A nanobody against a dasyurid galectin

Target, a galectin from Dasyuridae (possibly a single domain): SLQEMVAYKMSLRHGTCIKIVGDIPRDAKQYMINLGKDEFNIGLHFNPRFNHENIIKKIVCNSKSDGMWGKELREQDFPFVPGTTAEISITFEANGFKVRLPDGFEFTFPNRLKLQNLNYLEIGRDILVRSVTFK

Starting nanobody, numbered sequentially rather than by an antibody scheme: QVQLQESGGGVVGPGGSLRLACAFSGRLDDDFALAWFRQTPGEERDFVAAIAISTGRTSYGDFVEGRFTITRDNAKNTVNLQMNFLKPEDTADYYCAALGDSPDAGPYDYWGQGTQVTVSS

Modelled complex:
Amino acid sequence: SLQEMVAYKMSLRHGTCIKIVGDIPRDAKQYMINLGKDEFNIGLHFNPRFNHENIIKKIVCNSKSDGMWGKELREQDFPFVPGTTAEISITFEANGFKVRLPDGFEFTFPNRLKLQNLNYLEIGRDILVRSVTFK
Amino acid sequence: QVQLQESGGGVVGPGGSLRLACAFSGRLDDDFALAWFRQTPGEERDFVAAIAISTGRTSYGDFVEGRFTITRDNAKNTVNLQMNFLKPEDTADYYCAALGDSPDAGPYDYWGQGTQVTVSS
Repeated sequence: SLQEMVAYKMSLRHGTCIKIVGDIPRDAKQYMINLGKDEFNIGLHFNPRFNHENIIKKIVCNSKSDGMWGKELREQDFPFVPGTTAEISITFEANGFKVRLPDGFEFTFPNRLKLQNLNYLEIGRDILVRSVTFK
Repeated sequence: QVQLQESGGGVVGPGGSLRLACAFSGRLDDDFALAWFRQTPGEERDFVAAIAISTGRTSYGDFVEGRFTITRDNAKNTVNLQMNFLKPEDTADYYCAALGDSPDAGPYDYWGQGTQVTVSS
């Protein structure tokens, strides 16, 4: 997998909002944002798929616990356009990850791993990161 | 097709050490992780340790508390678990696994047959 940015040994508590701004290439197939404890324990795998693994224009979310992926959830809203800049805000809460998309739509992915903090951030695939802001 | 075979289990006194090995054959993509799990009869499997093939980064179950170390030997195609300061509660069947990195879940996880570790006073 192509890795654009990775951070380890963070200590982000509940309530932290992470804002990611990145450029989507014109030929993008997918990109992803991983937040968790480490690469084996991912609380949120956020994976917009433009055209990947027979999934077209869907946001696929999942978790990974002890190296094993959980049940996939798919979001129908897809406000990402190849060749443009995307802004995504993710607020880490005790009950889940509140994701705000560029069109203002919000959804919450459950905190299946019951994480108390986030120690790991990875952004990759078809996205070029302009900024990552923690608030 | 990947096959995994554990070895190194046995009987040891409290405070002792054992080294488990998992030999794997076949081809694993770089995005797999190699892992150890353990299970006692009637219980769910507990995560012990994992190592990512591509990065070498590791993770351990909370109960390990620094007592176990997972390492990979590329020359021998093995993944090893060094277990120190063993306690009676570490008694279990220990399983090696190769875990695929597919978020869609699926058929790419491979498991060994297990090796018994018994810690007796």

All structures and effects on binding described here were computed by a prediction model, not measured at the bench.

Trial 1. Mutating the nanobody's serine 59 to glutamate, in CDR2, was predicted to be strongly deleterious. The serine had packed against the target's Phe40, whereas the variant could not be placed reliably. A longer, charged side chain probably fitted poorly beside that ring and the target's acidic Asp38 and Glu39.

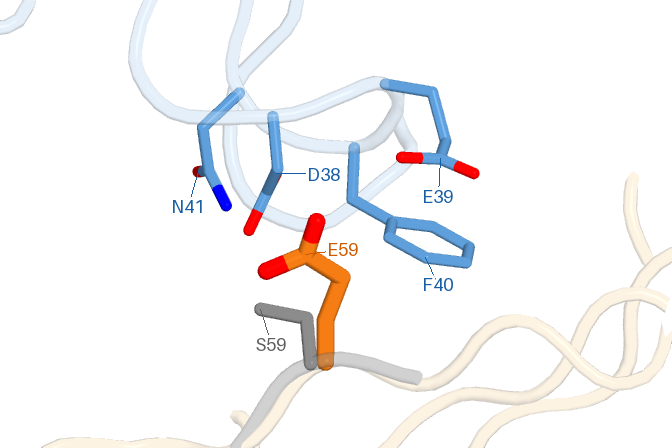
Serine 59 to glutamate, overlaid on the earlier pose, with the old side chain gray, the new one orange and target residues Asp38, Glu39, Phe40 and Asn41 blue. In every panel, a dashed line is a polar contact in that particular model; the description keeps to bonds found in a majority of the models.

Trial 2. Aspartate 101 to asparagine, in CDR3, came out ahead in the prediction and became the incumbent. A salt bridge to the target's Lys64 gave way to a hydrogen bond with the same residue. The neutral amide may have been cheaper to shield from water while still offering a polar partner.

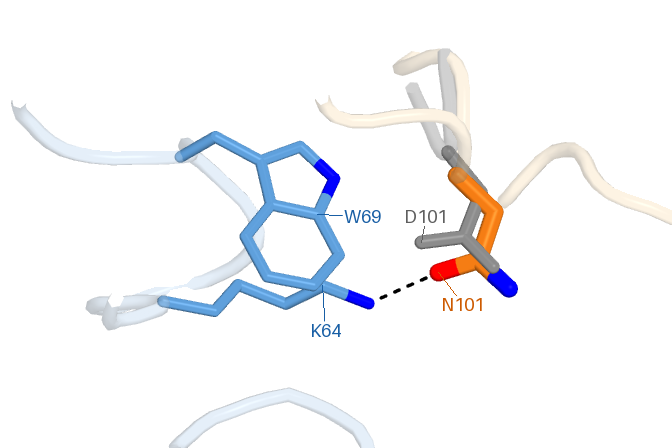
Aspartate 101 to asparagine, with target Lys64 and Trp69.

Trial 3. With leucine 99 to glycine, also in CDR3, the prediction fell far behind the incumbent. The leucine had rested on the target's Gly67 and Met68, and without it no dependable binding mode emerged. Glycine presumably both removed a hydrophobic anchor and loosened the loop.

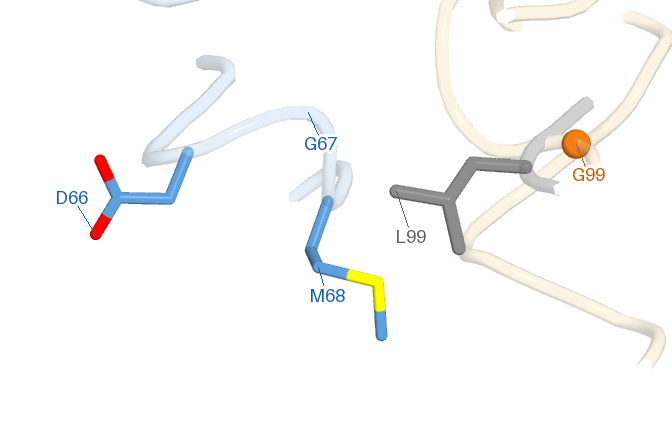
Leucine 99 to glycine, overlaid on the earlier pose, with target Asp66, Gly67 and Met68.

Trial 4. Proline 103 to threonine, in CDR3, came out behind. Like the proline, threonine touched the target's Trp69, and it also packed on Asn62 and hydrogen-bonded to Arg49. However, the nanobody's Thr55 lost its hydrogen bond to target Glu39. The proline's rigidity may have been worth more than the added contacts.

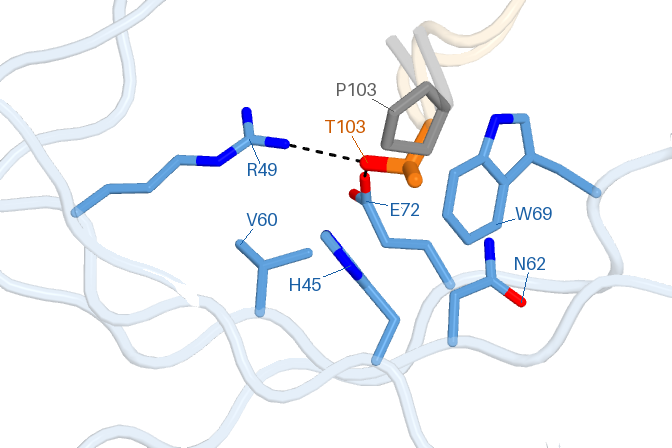
Proline 103 to threonine, with target His45, Arg49, Asn62 and Trp69.

Trial 5. Changing serine 59 to leucine was predicted to be deleterious. Leucine still lay against the target's Phe40. Elsewhere, the nanobody's Asp31 gained a salt bridge to target Arg125, its Gly100 backbone bonded to target Trp69, and its Asp104 no longer sat near the like charge of target Glu72. These apparent gains did not explain the result, though position 59 may simply have had little room.

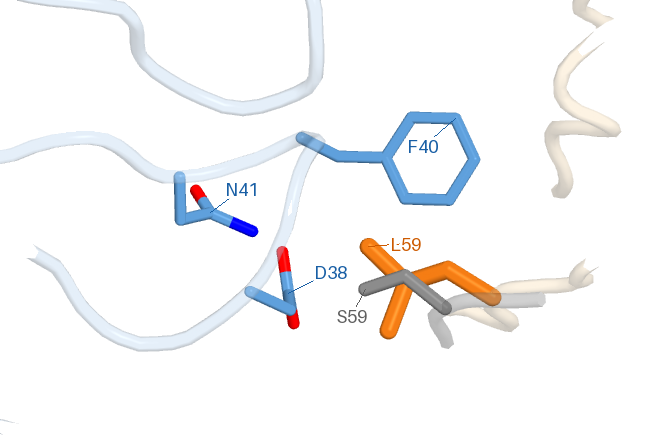
Serine 59 to leucine, with target Asp38, Phe40 and Asn41.

Trial 6. Leucine 99 to valine left the design far behind in the prediction. The model could not settle on a pose. Valine is hydrophobic too, but shorter and branched near the backbone, so the contact with target Gly67 and Met68 seemed to depend on leucine's reach and shape.

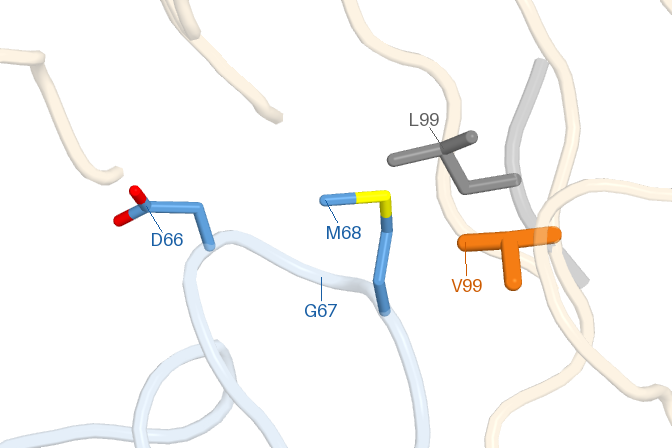
Leucine 99 to valine, with target Asp66, Gly67 and Met68.

Trial 7. The CDR2 mutation arginine 57 to glutamate was predicted to be deleterious. Arginine had packed on the target's Tyr8 and Glu39 and formed a salt bridge with the latter. Glutamate kept only the packing on Glu39, setting acid against acid. New hydrogen bonds from the nanobody's Gly100 backbone to target Trp69, and from its Asp104 to target His52, evidently did not compensate.

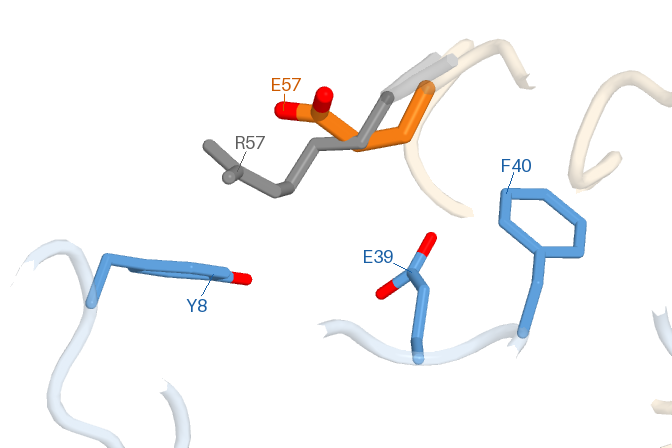
Arginine 57 to glutamate, with target Tyr8, Glu39 and Phe40.

Trial 8. Serine 59 to isoleucine came out behind the incumbent. Packing on the target's Phe40 persisted, and the nanobody's Pro103 picked up a contact with target His45. Together with glutamate and leucine, this suggested that the position preferred a small side chain, perhaps specifically one with a hydroxyl.

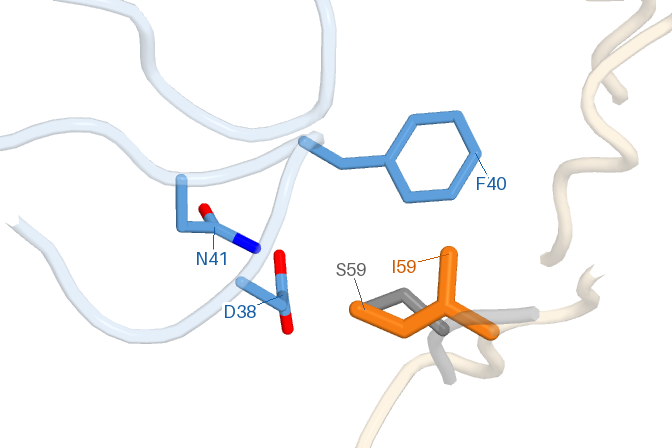
Serine 59 to isoleucine, with target Asp38, Phe40 and Asn41.

Trial 9. For proline 103 to glutamate, the predicted effect was deleterious. The contacts alone suggested otherwise: glutamate kept the packing on target Trp69, packed on and hydrogen-bonded to His45, and formed salt bridges with Arg49 and Arg125. As with threonine, extra polar interactions may not have repaid the loss of a ring that restrained the loop.

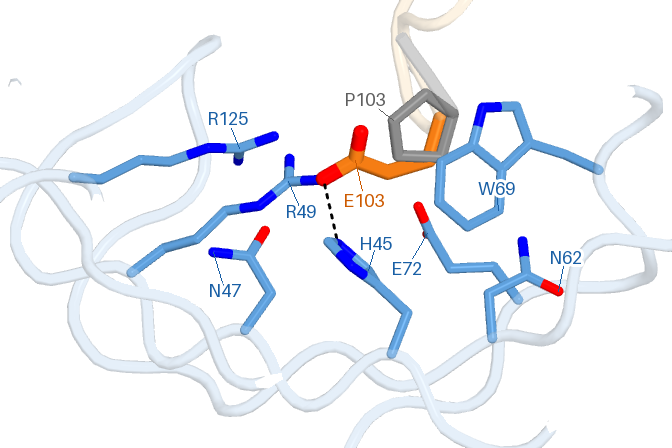
Proline 103 to glutamate, with target His45, Arg49, Trp69 and Arg125.

Trial 10. Aspartate 109 to phenylalanine, in CDR3, finished behind in the prediction. The aspartate had only grazed the target's Met68, and the ring found no lasting partner. The nanobody's Asp62 gained a salt bridge to target Lys37, but its Leu99 lost contact with Met68, which was plausibly the greater cost.

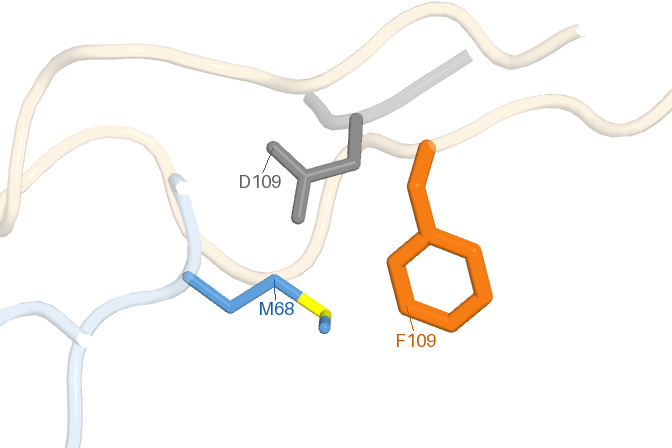
Aspartate 109 to phenylalanine, with target Met68.

Trial 11. In CDR1, alanine 33 to arginine was predicted to be highly deleterious. The alanine's methyl group had sat against the target's Phe40, and the variant yielded no trustworthy complex. Most likely a long, charged side chain could not be accommodated in so close a fit.

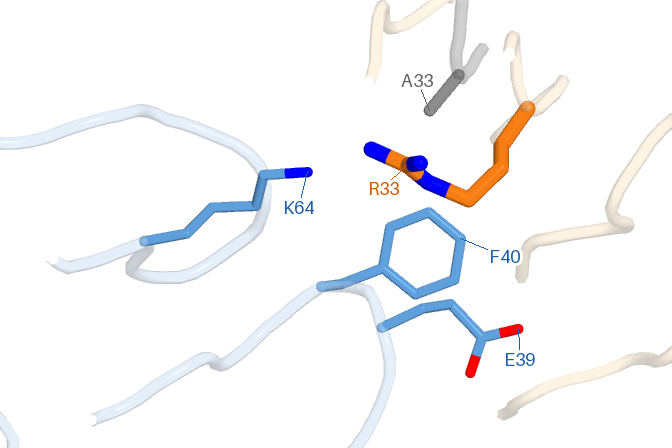
Alanine 33 to arginine, with target Glu39, Phe40 and Lys64.

Trial 12. Glycine 100 to proline, in CDR3, was predicted to be beneficial and gave a new incumbent. Glycine had only brushed the target's Trp69, whereas the proline backbone hydrogen-bonded to it. The nanobody's Asn101 now bonded to target Lys64 through its backbone instead of its side chain, Ser102 bonded to target Arg125, and Pro103 packed on target His45. Its Asp104 was also no longer close to target Glu72. Proline probably held the loop in a shape suited to this surface.

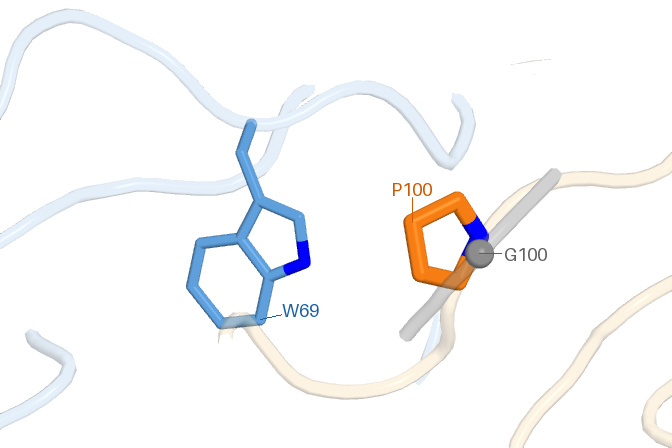
Glycine 100 to proline, with target Trp69.

Trial 13. Isoleucine 53 to leucine, in CDR2, was predicted to be neutral, and the incumbent stayed. Neither side chain made sustained contact with the target, so exchanging these isomers had little to alter.

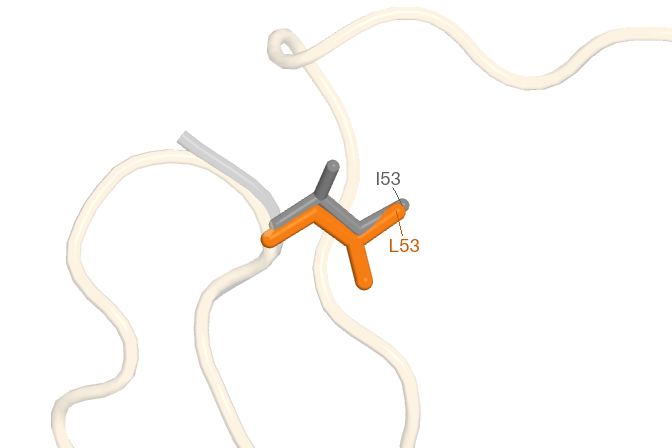
Isoleucine 53 to leucine, with no target residue near enough to draw.

Trial 14. Replacing leucine 99 with lysine put the design far behind in the prediction. The packing on target Gly67 and Met68 again gave way to an uncertain pose. Lysine has the length that valine lacked, but it is unbranched and charged, reinforcing the inference that both shape and hydrophobicity mattered here.

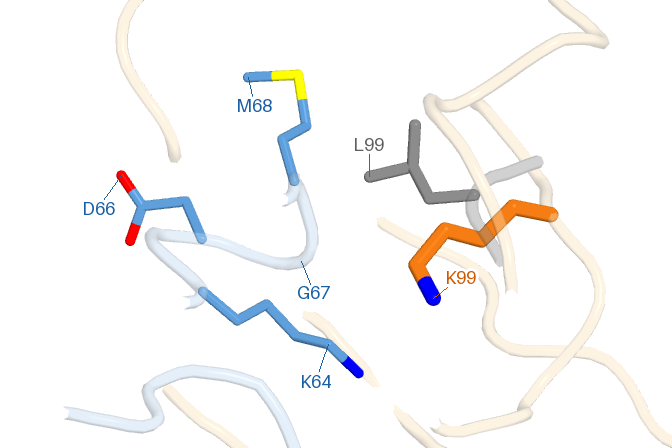
Leucine 99 to lysine, with target Lys64, Asp66, Gly67 and Met68.

Trial 15. Serine 102 to threonine, in CDR3, came out about level with the incumbent and was not kept. The serine's hydrogen bond to target Arg125 was replaced by glancing contacts with Arg125 and Trp69. That bond apparently contributed little.

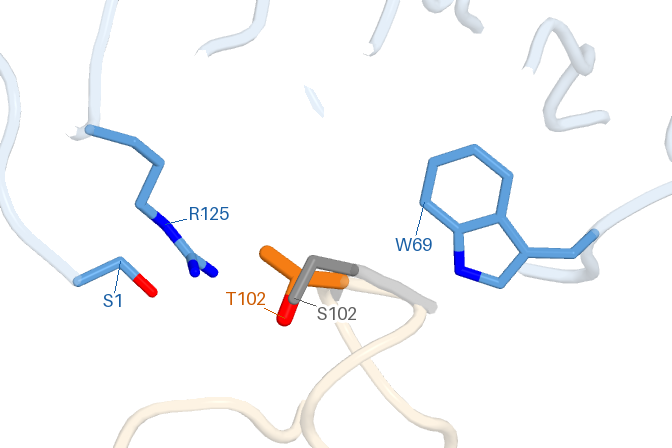
Serine 102 to threonine, with target Trp69 and Arg125.

Trial 16. Serine 59 to leucine, now in the design carrying Pro100, was predicted to be deleterious. Both serine and leucine packed on the target's Phe40, with no contact changes elsewhere to account for the result. The preference for serine thus survived the change in CDR3.

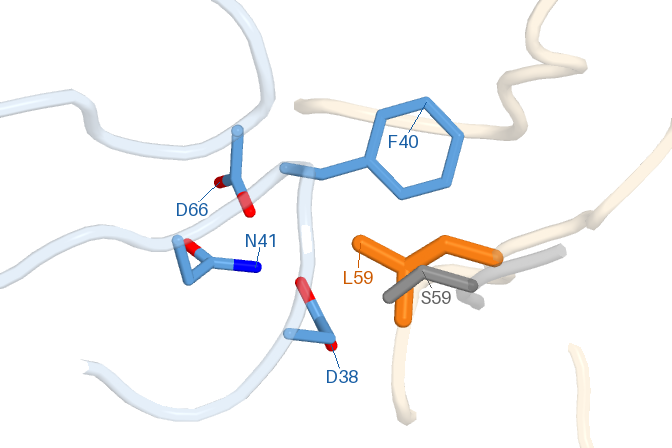
Serine 59 to leucine, with target Asp38, Phe40, Asn41 and Asp66.

Trial 17. Alanine 50 to serine, in CDR2, came out far behind in the prediction. Serine still packed on the target's Phe40, so the contacts gave no clear reason for so large a drop. One possibility was that the hydroxyl became buried beside the ring without a hydrogen-bonding partner.

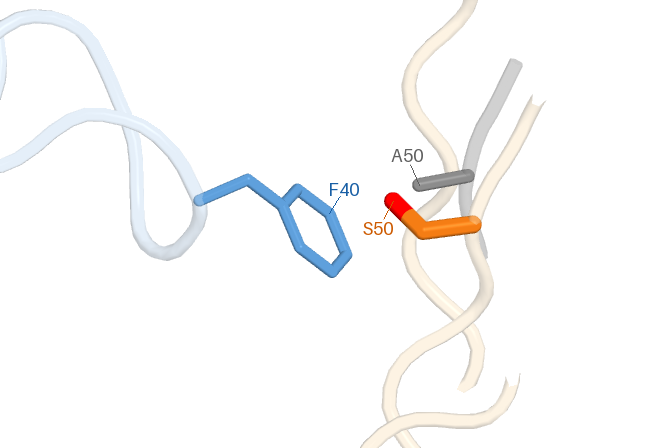
Alanine 50 to serine, with target Phe40.

Trial 18. Alanine 33 to serine and aspartate 109 to asparagine, made together, came out ahead in the prediction and were both kept. The nanobody's Ser33 packed on target Phe40 as alanine had, and its Asn109 grazed target Met68 as aspartate had. The contacts did not explain the gain, and neither mutation could be credited alone.

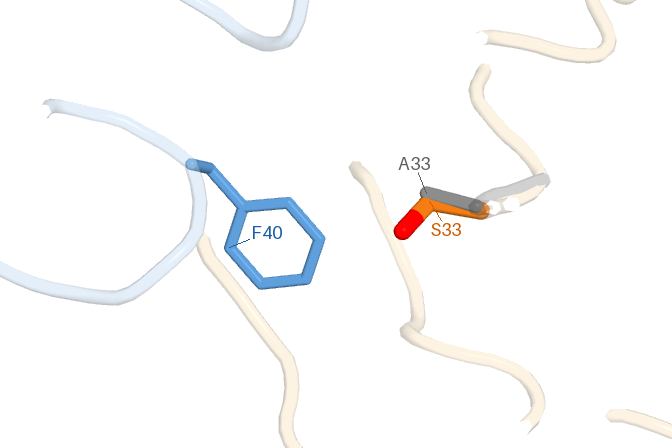
Alanine 33 to serine, with target Phe40.

The best design carried Ser33, Pro100, Asn101 and Asn109. It came out far ahead of the start in the prediction, with a confidently modelled interface.

Final nanobody: QVQLQESGGGVVGPGGSLRLACAFSGRLDDDFSLAWFRQTPGEERDFVAAIAISTGRTSYGDFVEGRFTITRDNAKNTVNLQMNFLKPEDTADYYCAALPNSPDAGPYNYWGQGTQVTVSS

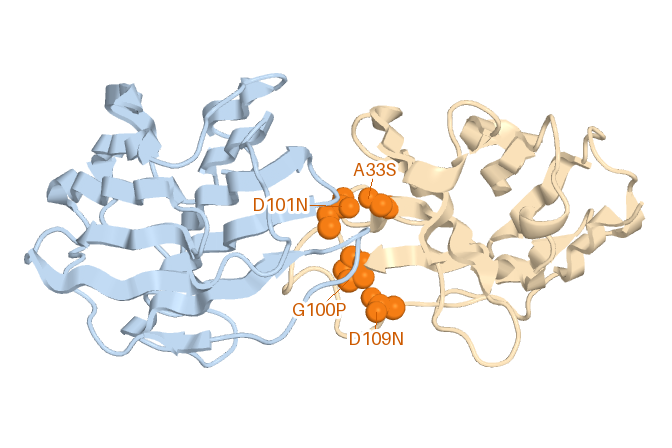
The final complex, with the target pale blue, the nanobody pale orange and the side chains that differ from the start as orange spheres.

On this target, the predictions favored small side chains around the galectin's Phe40, supplied by the nanobody's Ser33, Ala50, Ala52 and Ser59. Every enlargement tried at 33 or 59 beyond serine fared worse, and position 50 needed to stay nonpolar as well. Beside them, the final model had Ser59 hydrogen-bonded to target Asp38, Thr55 to target Glu39, and Arg57 lying on target Tyr8 while pairing with Glu39. Acidic replacements at 57 and 59 were disfavored.

The target's Asp66 to Met68 stretch was covered by hydrophobic side chains. The nanobody's Leu99 tolerated none of the substitutes tried, while its framework residues, left untested, placed Phe37 and Trp111 on Met68 and Phe47 on Asp66. An aromatic ring at nearby position 109 was disfavored.

Along the target's Lys64, Trp69 and His45, the predictions favored a restrained CDR3, with prolines at 100 and 103 and a neutral Asn101. The nanobody's Asp104 ended up hydrogen-bonded to target Gln30 and His52 and paired with Arg125, though still near the like charge of Glu53. Positions 53 and 102 of the nanobody tolerated conservative swaps. Overall, close fit and loop shape appeared to count for more than additional salt bridges or hydrogen bonds.